# Substitutions in a minibinder against a Pseudoalteromonas GIY-YIG nuclease family protein

The target was a GIY-YIG nuclease family protein from Pseudoalteromonas.

Target sequence: MDTDRGTNIYLYVLKLQNSKLYVGQSIEPEKRIKAHFKGKGSAWTRLFPPIEIIKQWDSTFTDWKLAEVEENLITLTLMQKFGWKNVRGGYWSNIDENSTFKGLQKHISLIKEFGLNINDVC

Starting binder: SREEKRKELARKILELLRARFAIIFDGKPPSEEEQRALLETAREVQELAEELGSDEDLLELAARVSQ

Predicted starting complex, target first:
């Protein structure tokens, strides 16, 4: 019996103003999301205030490194669907576009391995 | 070996997360059998990750599986 499973980590995707998206993780997603709506969550969600919660789910992980892999893959997949300039999360949380572009280039092999094609990056 | 377990972990992570994305975002509800398989895979992933240690870069491990 492993009594030290920890607390399950949740992932969420927020719809923001100007068709922007934010991907995040938390063990207390409702509290964390309220902070974003109050302008106390992140630079991205202050720049583009949240409108609604698109999805929220239990990652089934208690290990933050595993949840981070899922957070990163969700972010990349949404970047493919909606344009990389419109999405932030995981490793790509900096509002600066040049920094985000360079971070995406660092992971080109991973992006291609997942069958993703992020416009203007790969 | 440790290297074989690292590759297995990376493959299971990719398989799990691709399937989970389809369920969550593409509106594909999982069958009962799919739900059980995904929960079993998630448990195996956590067990392998614990065995290998917390300092592994799992995103980079997934990239190396493609090589």
């Amino acid at each position: 019996m492993d009594t030290d499973r920890g607390t399950n980590i949740y992932l969420y995707v927020l719809k923001l103003q100007n068709s922007k998206l934010y991907v995040g993780q938390s063990i207390e997603p409702e509290k964390r999301i309220k902070a974003h709506f109050k302008g106390k969550g992140s630079a991205w969600t202050r720049l583009f205030p949240p409108i609604e919660i698109i999805k929220q789910w239990d990652s089934t992980f208690t290990d933050w490194k595993l949840a981070e892999v899922e957070e990163n893959l969700i972010t990349l997949t949404l970047m493919q669907k909606f344009g990389w300039k419109n999405v932030r999360g995981g490793y790509w949380s900096n509002i600066d576009e040049n920094s985000t572009f360079k971070g995406l280039q660092k992971h080109i092999s991973l992006i291609k391995e997942f069958g993703l094609n992020i416009n203007d990056v790969c | 070996s440790r290297e074989e377990k690292r590759k297995e972990l990376a493959r299971k992570i990719l398989e799990l997360l691709r399937a989970r994305f389809a369920i969550i975002f593409d509106g594909k509800p999982p069958s009962e059998e799919e739900q059980r398989a995904l929960l079993e895979t998630a448990r195996e992933v956590q067990e392998l990750a614990e065995e290998l240690g917390s300092d592994e870069d799992l995103l980079e491990l997934a990239a190396r599986v493609s090589q």

All structures and binding effects described here were predicted by computer rather than measured.

## Design 1: L16E/E56D

Binder L16, in helix 1, rested against target F61, while the backbone of binder E56, in a loop, hydrogen-bonded to target K65. When introduced into the starting binder, L16E/E56D severely impaired predicted binding.

No reliable model of the complex emerged, so there were no new contacts to interpret. Placing a charge against an aromatic ring may have been costly, but the two substitutions were not tested separately.

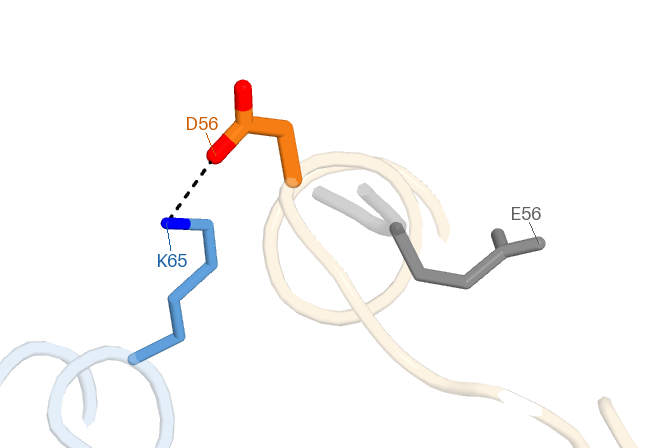
Binder substitution E56D, with the old side chain in gray, the new one in orange and target K65 in blue. Each close-up shows one of several predicted models, with close polar atoms joined by dashes; some don't hold up in repeat predictions, and the text doesn't count them.

## Design 2: R20K/L58V

Binder R20, in helix 1, formed a salt bridge with target E70 and hydrogen-bonded to the backbone of target S59. Binder L58, in helix 3, touched target K65 and L66. Swapped into the running best, R20K/L58V greatly weakened modelled binding.

Lysine kept both polar interactions, but valine met target V69 instead, and binder E56 lost its backbone bond to target K65. Either smaller side chain could have loosened the fit.

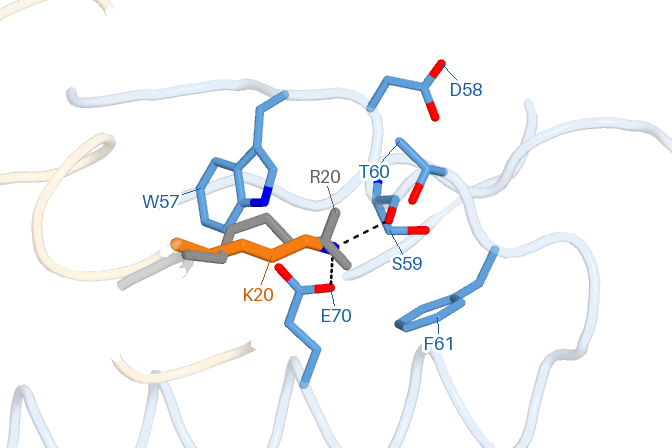
Binder substitution R20K with target W57, S59, T60 and E70.

## Design 3: E50H/L59F

Binder E50, in helix 2, had no consistent partner, whereas L59, in helix 3, lay against target N72, Y91 and L110. E50H/L59F made the binder stickier in the predictions, and this design became the running best.

Phenylalanine kept leucine's partners and also reached target V69, L73, W92, H107 and F114. The larger ring probably filled this mostly hydrophobic pocket more completely. Binder H50 found no lasting contact, making F59 the likelier contributor, although neither substitution was tested alone.

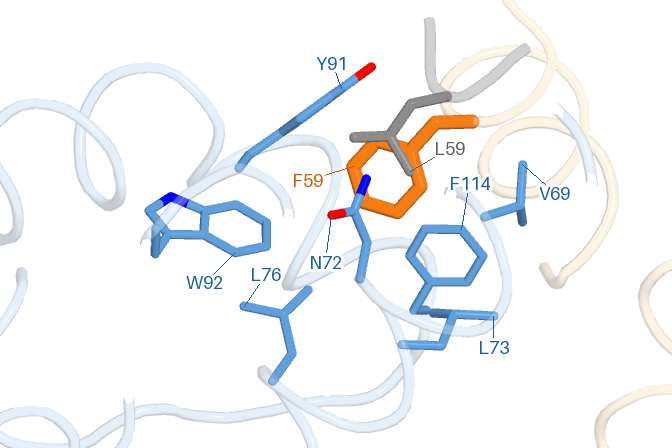
Binder substitution L59F among target V69, N72, L73, L76, Y91, W92 and F114.

## Design 4: R20K

In the new running best, binder R20 lay against target W57 and S59 and made polar contacts with target S59, T60 and E70. With R20K installed, the design was predicted to be an inferior binder.

Lysine preserved the hydrogen bonds and salt bridge but lost the packing against target W57 and S59. Charge alone was apparently insufficient: arginine's flat guanidinium group offers a packing surface that lysine lacks.

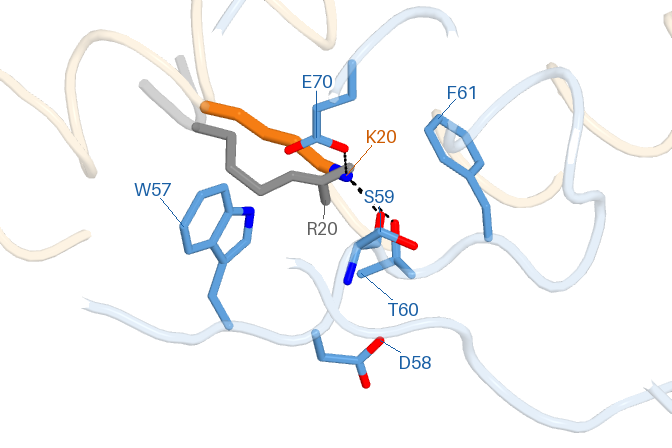
Binder substitution R20K beside target W57, S59, T60 and E70.

## Design 5: F25I

Binder F25, in helix 1, nestled among target V13, K55, W57 and I74. Once introduced, F25I sharply reduced computed binding.

Isoleucine lost all those partners and touched target T77 instead, while binder I24 lost its backbone hydrogen bond to target K55. A shorter, beta-branched side chain probably could not reach the target's strands as the ring had, despite being hydrophobic too.

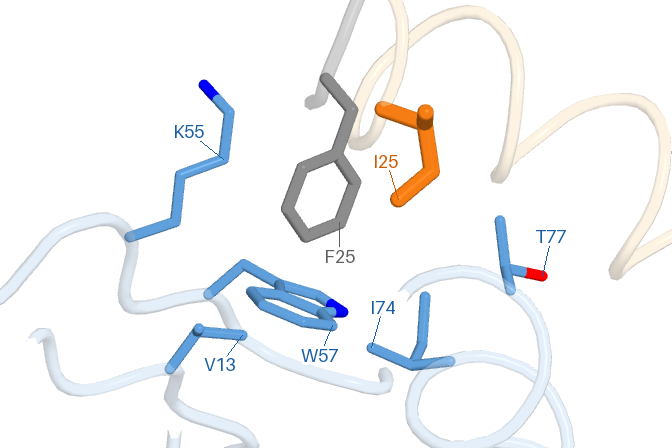
Binder substitution F25I with target V13, K55, W57, I74 and T77.

## Design 6: R20H

Binder R20 linked target W57, S59 and T60 with target E70. Placed in the running best, R20H caused a large drop in predicted binding.

Histidine touched target S59 and hydrogen-bonded to E70, but the salt bridge, the bonds to the target loop and the contact with target W57 disappeared. Shorter and usually neutral, it seemed unable to span this site.

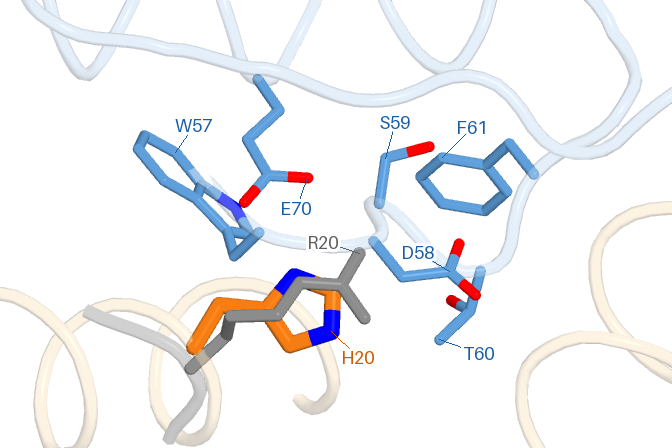
Binder substitution R20H near target W57, S59, T60 and E70.

## Design 7: A49H

Binder A49, in helix 2, touched target L66. A49H rendered the modelled binder stickier and was carried forward alongside E50H/L59F.

Histidine hydrogen-bonded to target D63 and leaned on target K65, plausibly exploiting a polar patch that alanine's methyl group could not use. Other shifts may also have mattered: binder L17 gained target F61 and L73, and binder D57 bonded to target Y91, although some contacts elsewhere were lost.

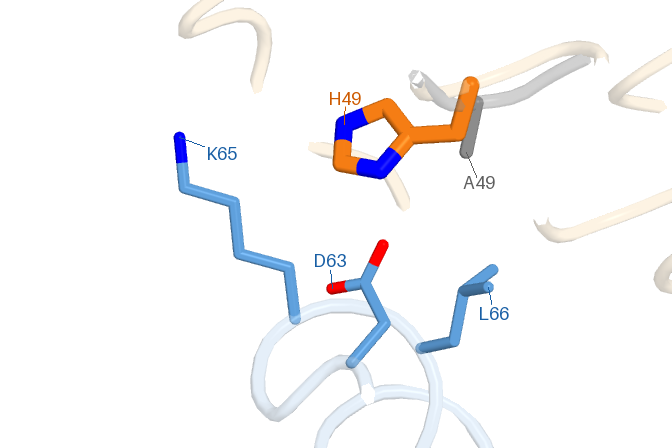
Binder substitution A49H with target D63, K65 and L66.

## Design 8: R20K

With H49 in the binder, R20 still engaged target W57, S59, T60 and E70. Carrying R20K, this design came out as a weaker binder in the calculations.

Again the polar bonds survived while packing against target W57 and S59 vanished. Binder F25 also lost target V13 and K55, suggesting that arginine helped seat the neighbouring part of helix 1.

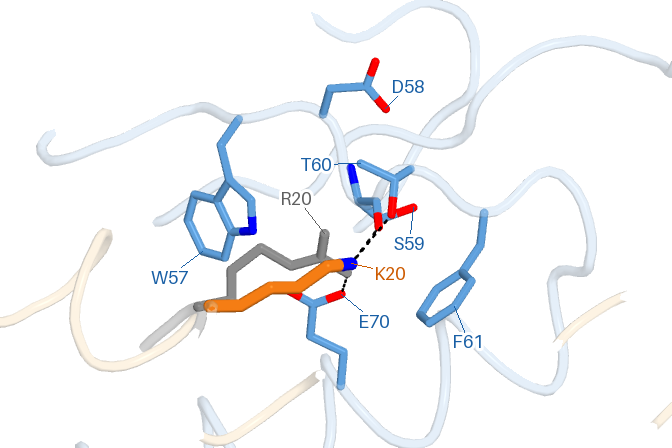
Binder substitution R20K alongside target W57, S59, T60 and E70.

## Design 9: L17V/F59L

Binder L17, in helix 1, touched target F61, V69, E70 and L73, while binder F59 occupied the pocket around target Y91. Introduced together, L17V/F59L impaired predicted binding.

Valine lost target F61 and V69 but picked up I74, and leucine no longer reached target V69, L76, W92 or F114. Both sites may have been underfilled. That agreed with design 3, though it again left position 59 without a test of its own.

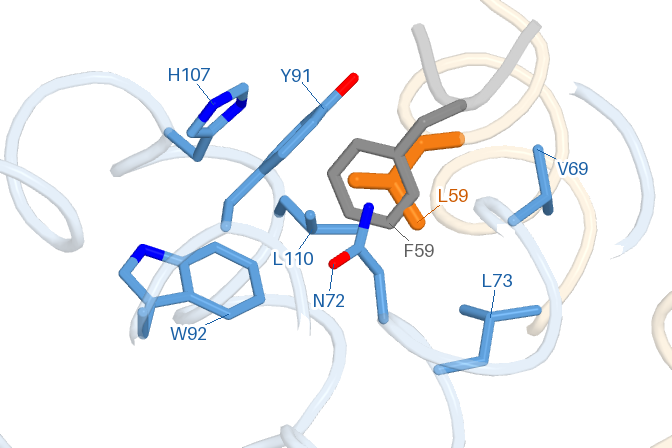
Binder substitution F59L among target V69, N72, L73, Y91, W92, H107 and L110.

## Design 10: S54Y

Binder S54, in the loop before helix 3, only grazed target K65. Swapped in, S54Y boosted computed binding and became part of the running best.

Tyrosine merely brushed target D63, so its own contacts did not explain the gain. Elsewhere, binder S66 gained contact with target F114, while binder L17 lost target L73 and binder D57 lost its bond to target Y91. An indirect effect through the loop was possible.

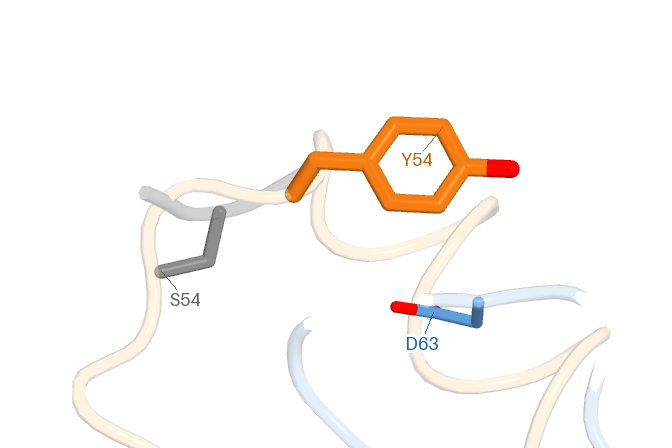
Binder substitution S54Y near target D63.

## Design 11: F25L/F59A

Binder F25 sat against the target's strands and I74, and binder F59 filled the pocket lined by target L73, Y91, W92 and F114. F25L/F59A left the binder less sticky in the model.

Leucine retained only target I74, and alanine made no persistent contact. Removing both rings probably cost hydrophobic burial. New contacts from binder R18 to target E113 and F114 may have softened the loss.

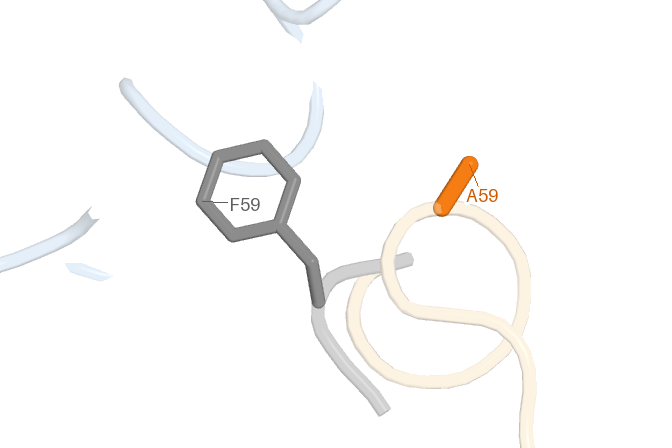
Binder substitution F59A, with the old binder overlaid on the new pose.

## Design 12: L58P

Binder L58, near the start of helix 3, contacted target K65 and L66. With L58P installed, the design was predicted to be a roughly equivalent binder, and the running best kept leucine.

Proline held both partners and added target V69, amid mixed gains and losses elsewhere. Proline is often tolerated in a helix's first turn, where its missing amide hydrogen matters little, which may explain the result.

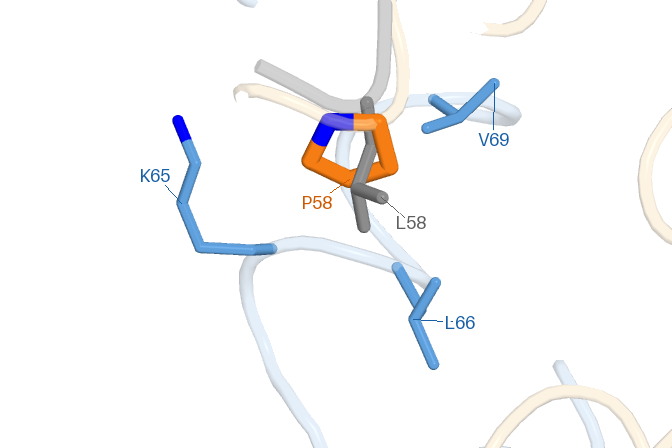
Binder substitution L58P with target K65, L66 and V69.

## Design 13: A42F

Binder A42, in helix 2, made only glancing contact with target T60 and F61. When introduced into this binder, A42F badly impaired modelled binding.

The ring did reach target F61, but binder L39 lost target T60, and binder Q46 lost both its bond to the target T60 backbone and its contact with target F61. The added bulk probably pushed helix 2 away from this target loop.

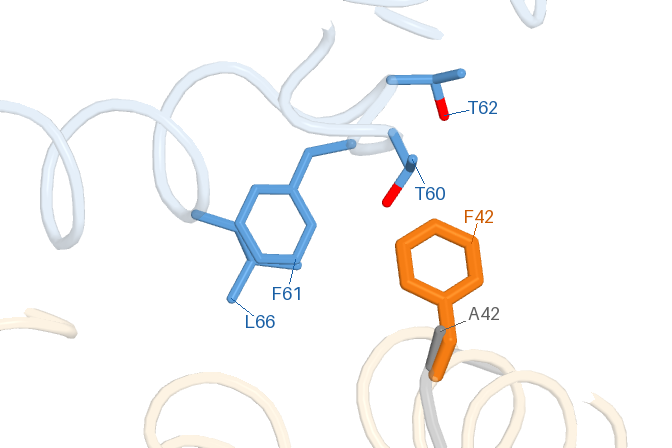
Binder substitution A42F near target T60, F61, T62 and L66, with the old binder overlaid on the new pose.

## Design 14: I24Y/R64L

Binder I24, in helix 1, lay against target K55 and W57, with its backbone hydrogen-bonded to that lysine. Binder R64, in helix 3, just skimmed target E113. Added to the running best, I24Y/R64L greatly lowered predicted affinity.

Tyrosine kept only target W57, which binder R20 no longer touched, while binder L64 remained peripheral. The contacts pointed toward a poor fit for tyrosine, but an effect of R64L could not be excluded.

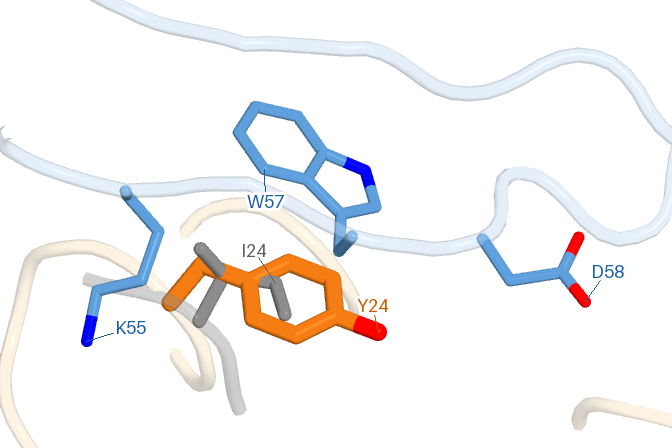
Binder substitution I24Y with target K55, W57 and D58.

## Design 15: A63E

Binder A63, in helix 3, sat against target L110 and F114. A63E made the binder far less sticky in the predictions.

Glutamate kept target L110 and hydrogen-bonded to target H107, but lost F114. Binder F59 also lost target L76 and F114. The new bond probably could not repay the cost of putting a larger, charged group on this hydrophobic surface.

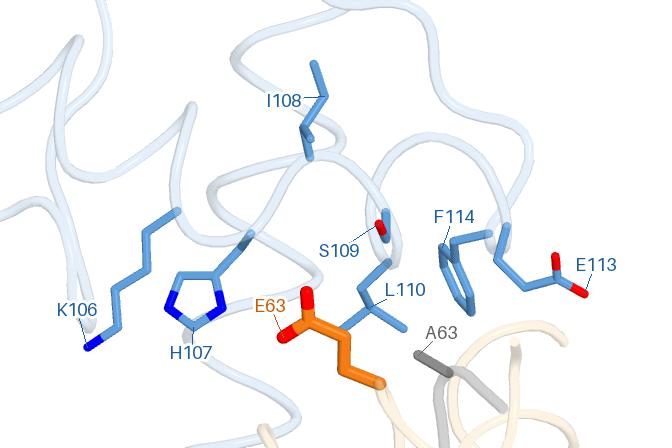
Binder substitution A63E near target H107, L110, E113 and F114.

## Design 16: L14F/F59H

Binder L14, in helix 1, touched target F114, which also lined the pocket holding binder F59. With L14F/F59H in place, the design was computed to be a much poorer binder.

Binder F14 found no stable partner. Histidine hydrogen-bonded to target N72 and touched E68, but lost target L73, L76, W92, H107 and F114. A smaller, polar ring probably suited the pocket poorly, though either substitution could have driven the decline.

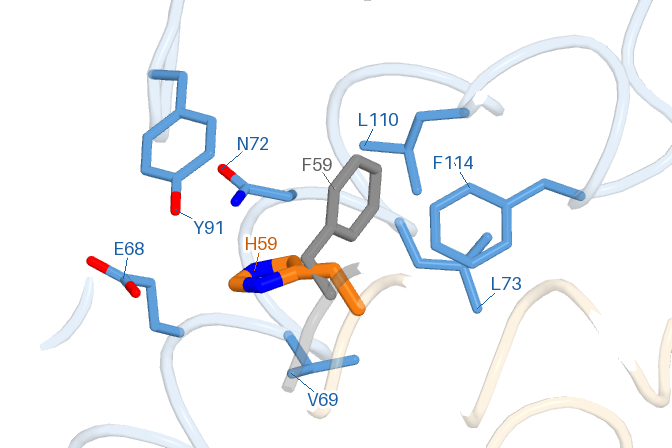
Binder substitution F59H among target E68, V69, N72, L73, Y91, L110 and F114.

## Design 17: L17H

In the running best, binder L17 touched target F61, V69 and E70. On its introduction, L17H weakened predicted binding.

Histidine hydrogen-bonded to target E70 and T77 and exchanged target F61 and V69 for L73 and I74. Meanwhile, binder R20 lost its salt bridge to target E70 and its packing against target W57 and S59. The histidine may have competed with arginine for the same carboxylate.

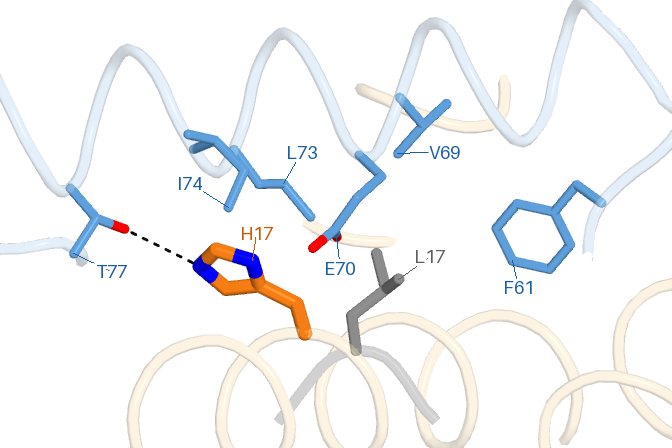
Binder substitution L17H with target F61, V69, E70, L73, I74 and T77.

## What this target wants from a binder

Design 10, carrying A49H/E50H/S54Y/L59F, was the best overall. It was predicted to bind far better than the starting binder, and its interface was modelled with confidence.

Final binder: SREEKRKELARKILELLRARFAIIFDGKPPSEEEQRALLETAREVQELHHELGYDEDLFELAARVSQ

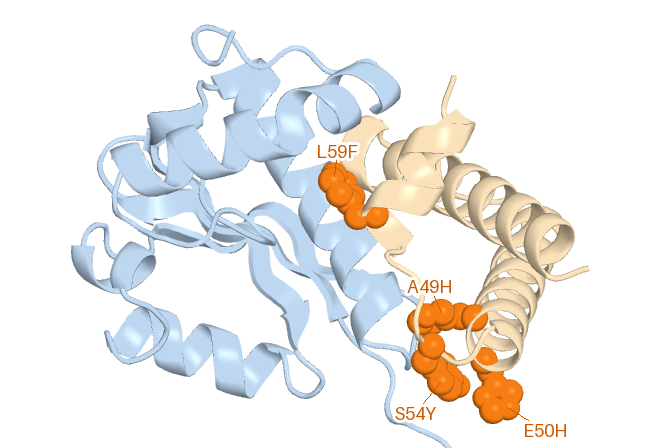
The final complex, with the target in pale blue, the binder in pale orange and the side chains that differ from the start as orange spheres.

The predictions favored phenylalanine anchors at binder position 25, against target V13, K55, W57 and I74, and at position 59, in the pocket around target L73, Y91, W92 and F114. The evidence for position 59 came entirely from paired substitutions. Between these anchors, they favored arginine at binder position 20, combining a salt bridge to target E70 with hydrogen bonds and packing, and leucine beside it at 17. Histidine at binder position 49 suited target D63 and K65, while tyrosine at 54 helped for unclear reasons.

The models argued against lysine or histidine at binder position 20, isoleucine at 25 and histidine at 17. Small alanines fared much better than phenylalanine at 42 or glutamate at 63. Binder L14, L16 and I24 looked worth keeping, although each was changed only in a pair, and position 58 tolerated proline. Overall, the predictions favored added bulk or hydrogen bonds only where the neighbouring anchors kept their hold on the target.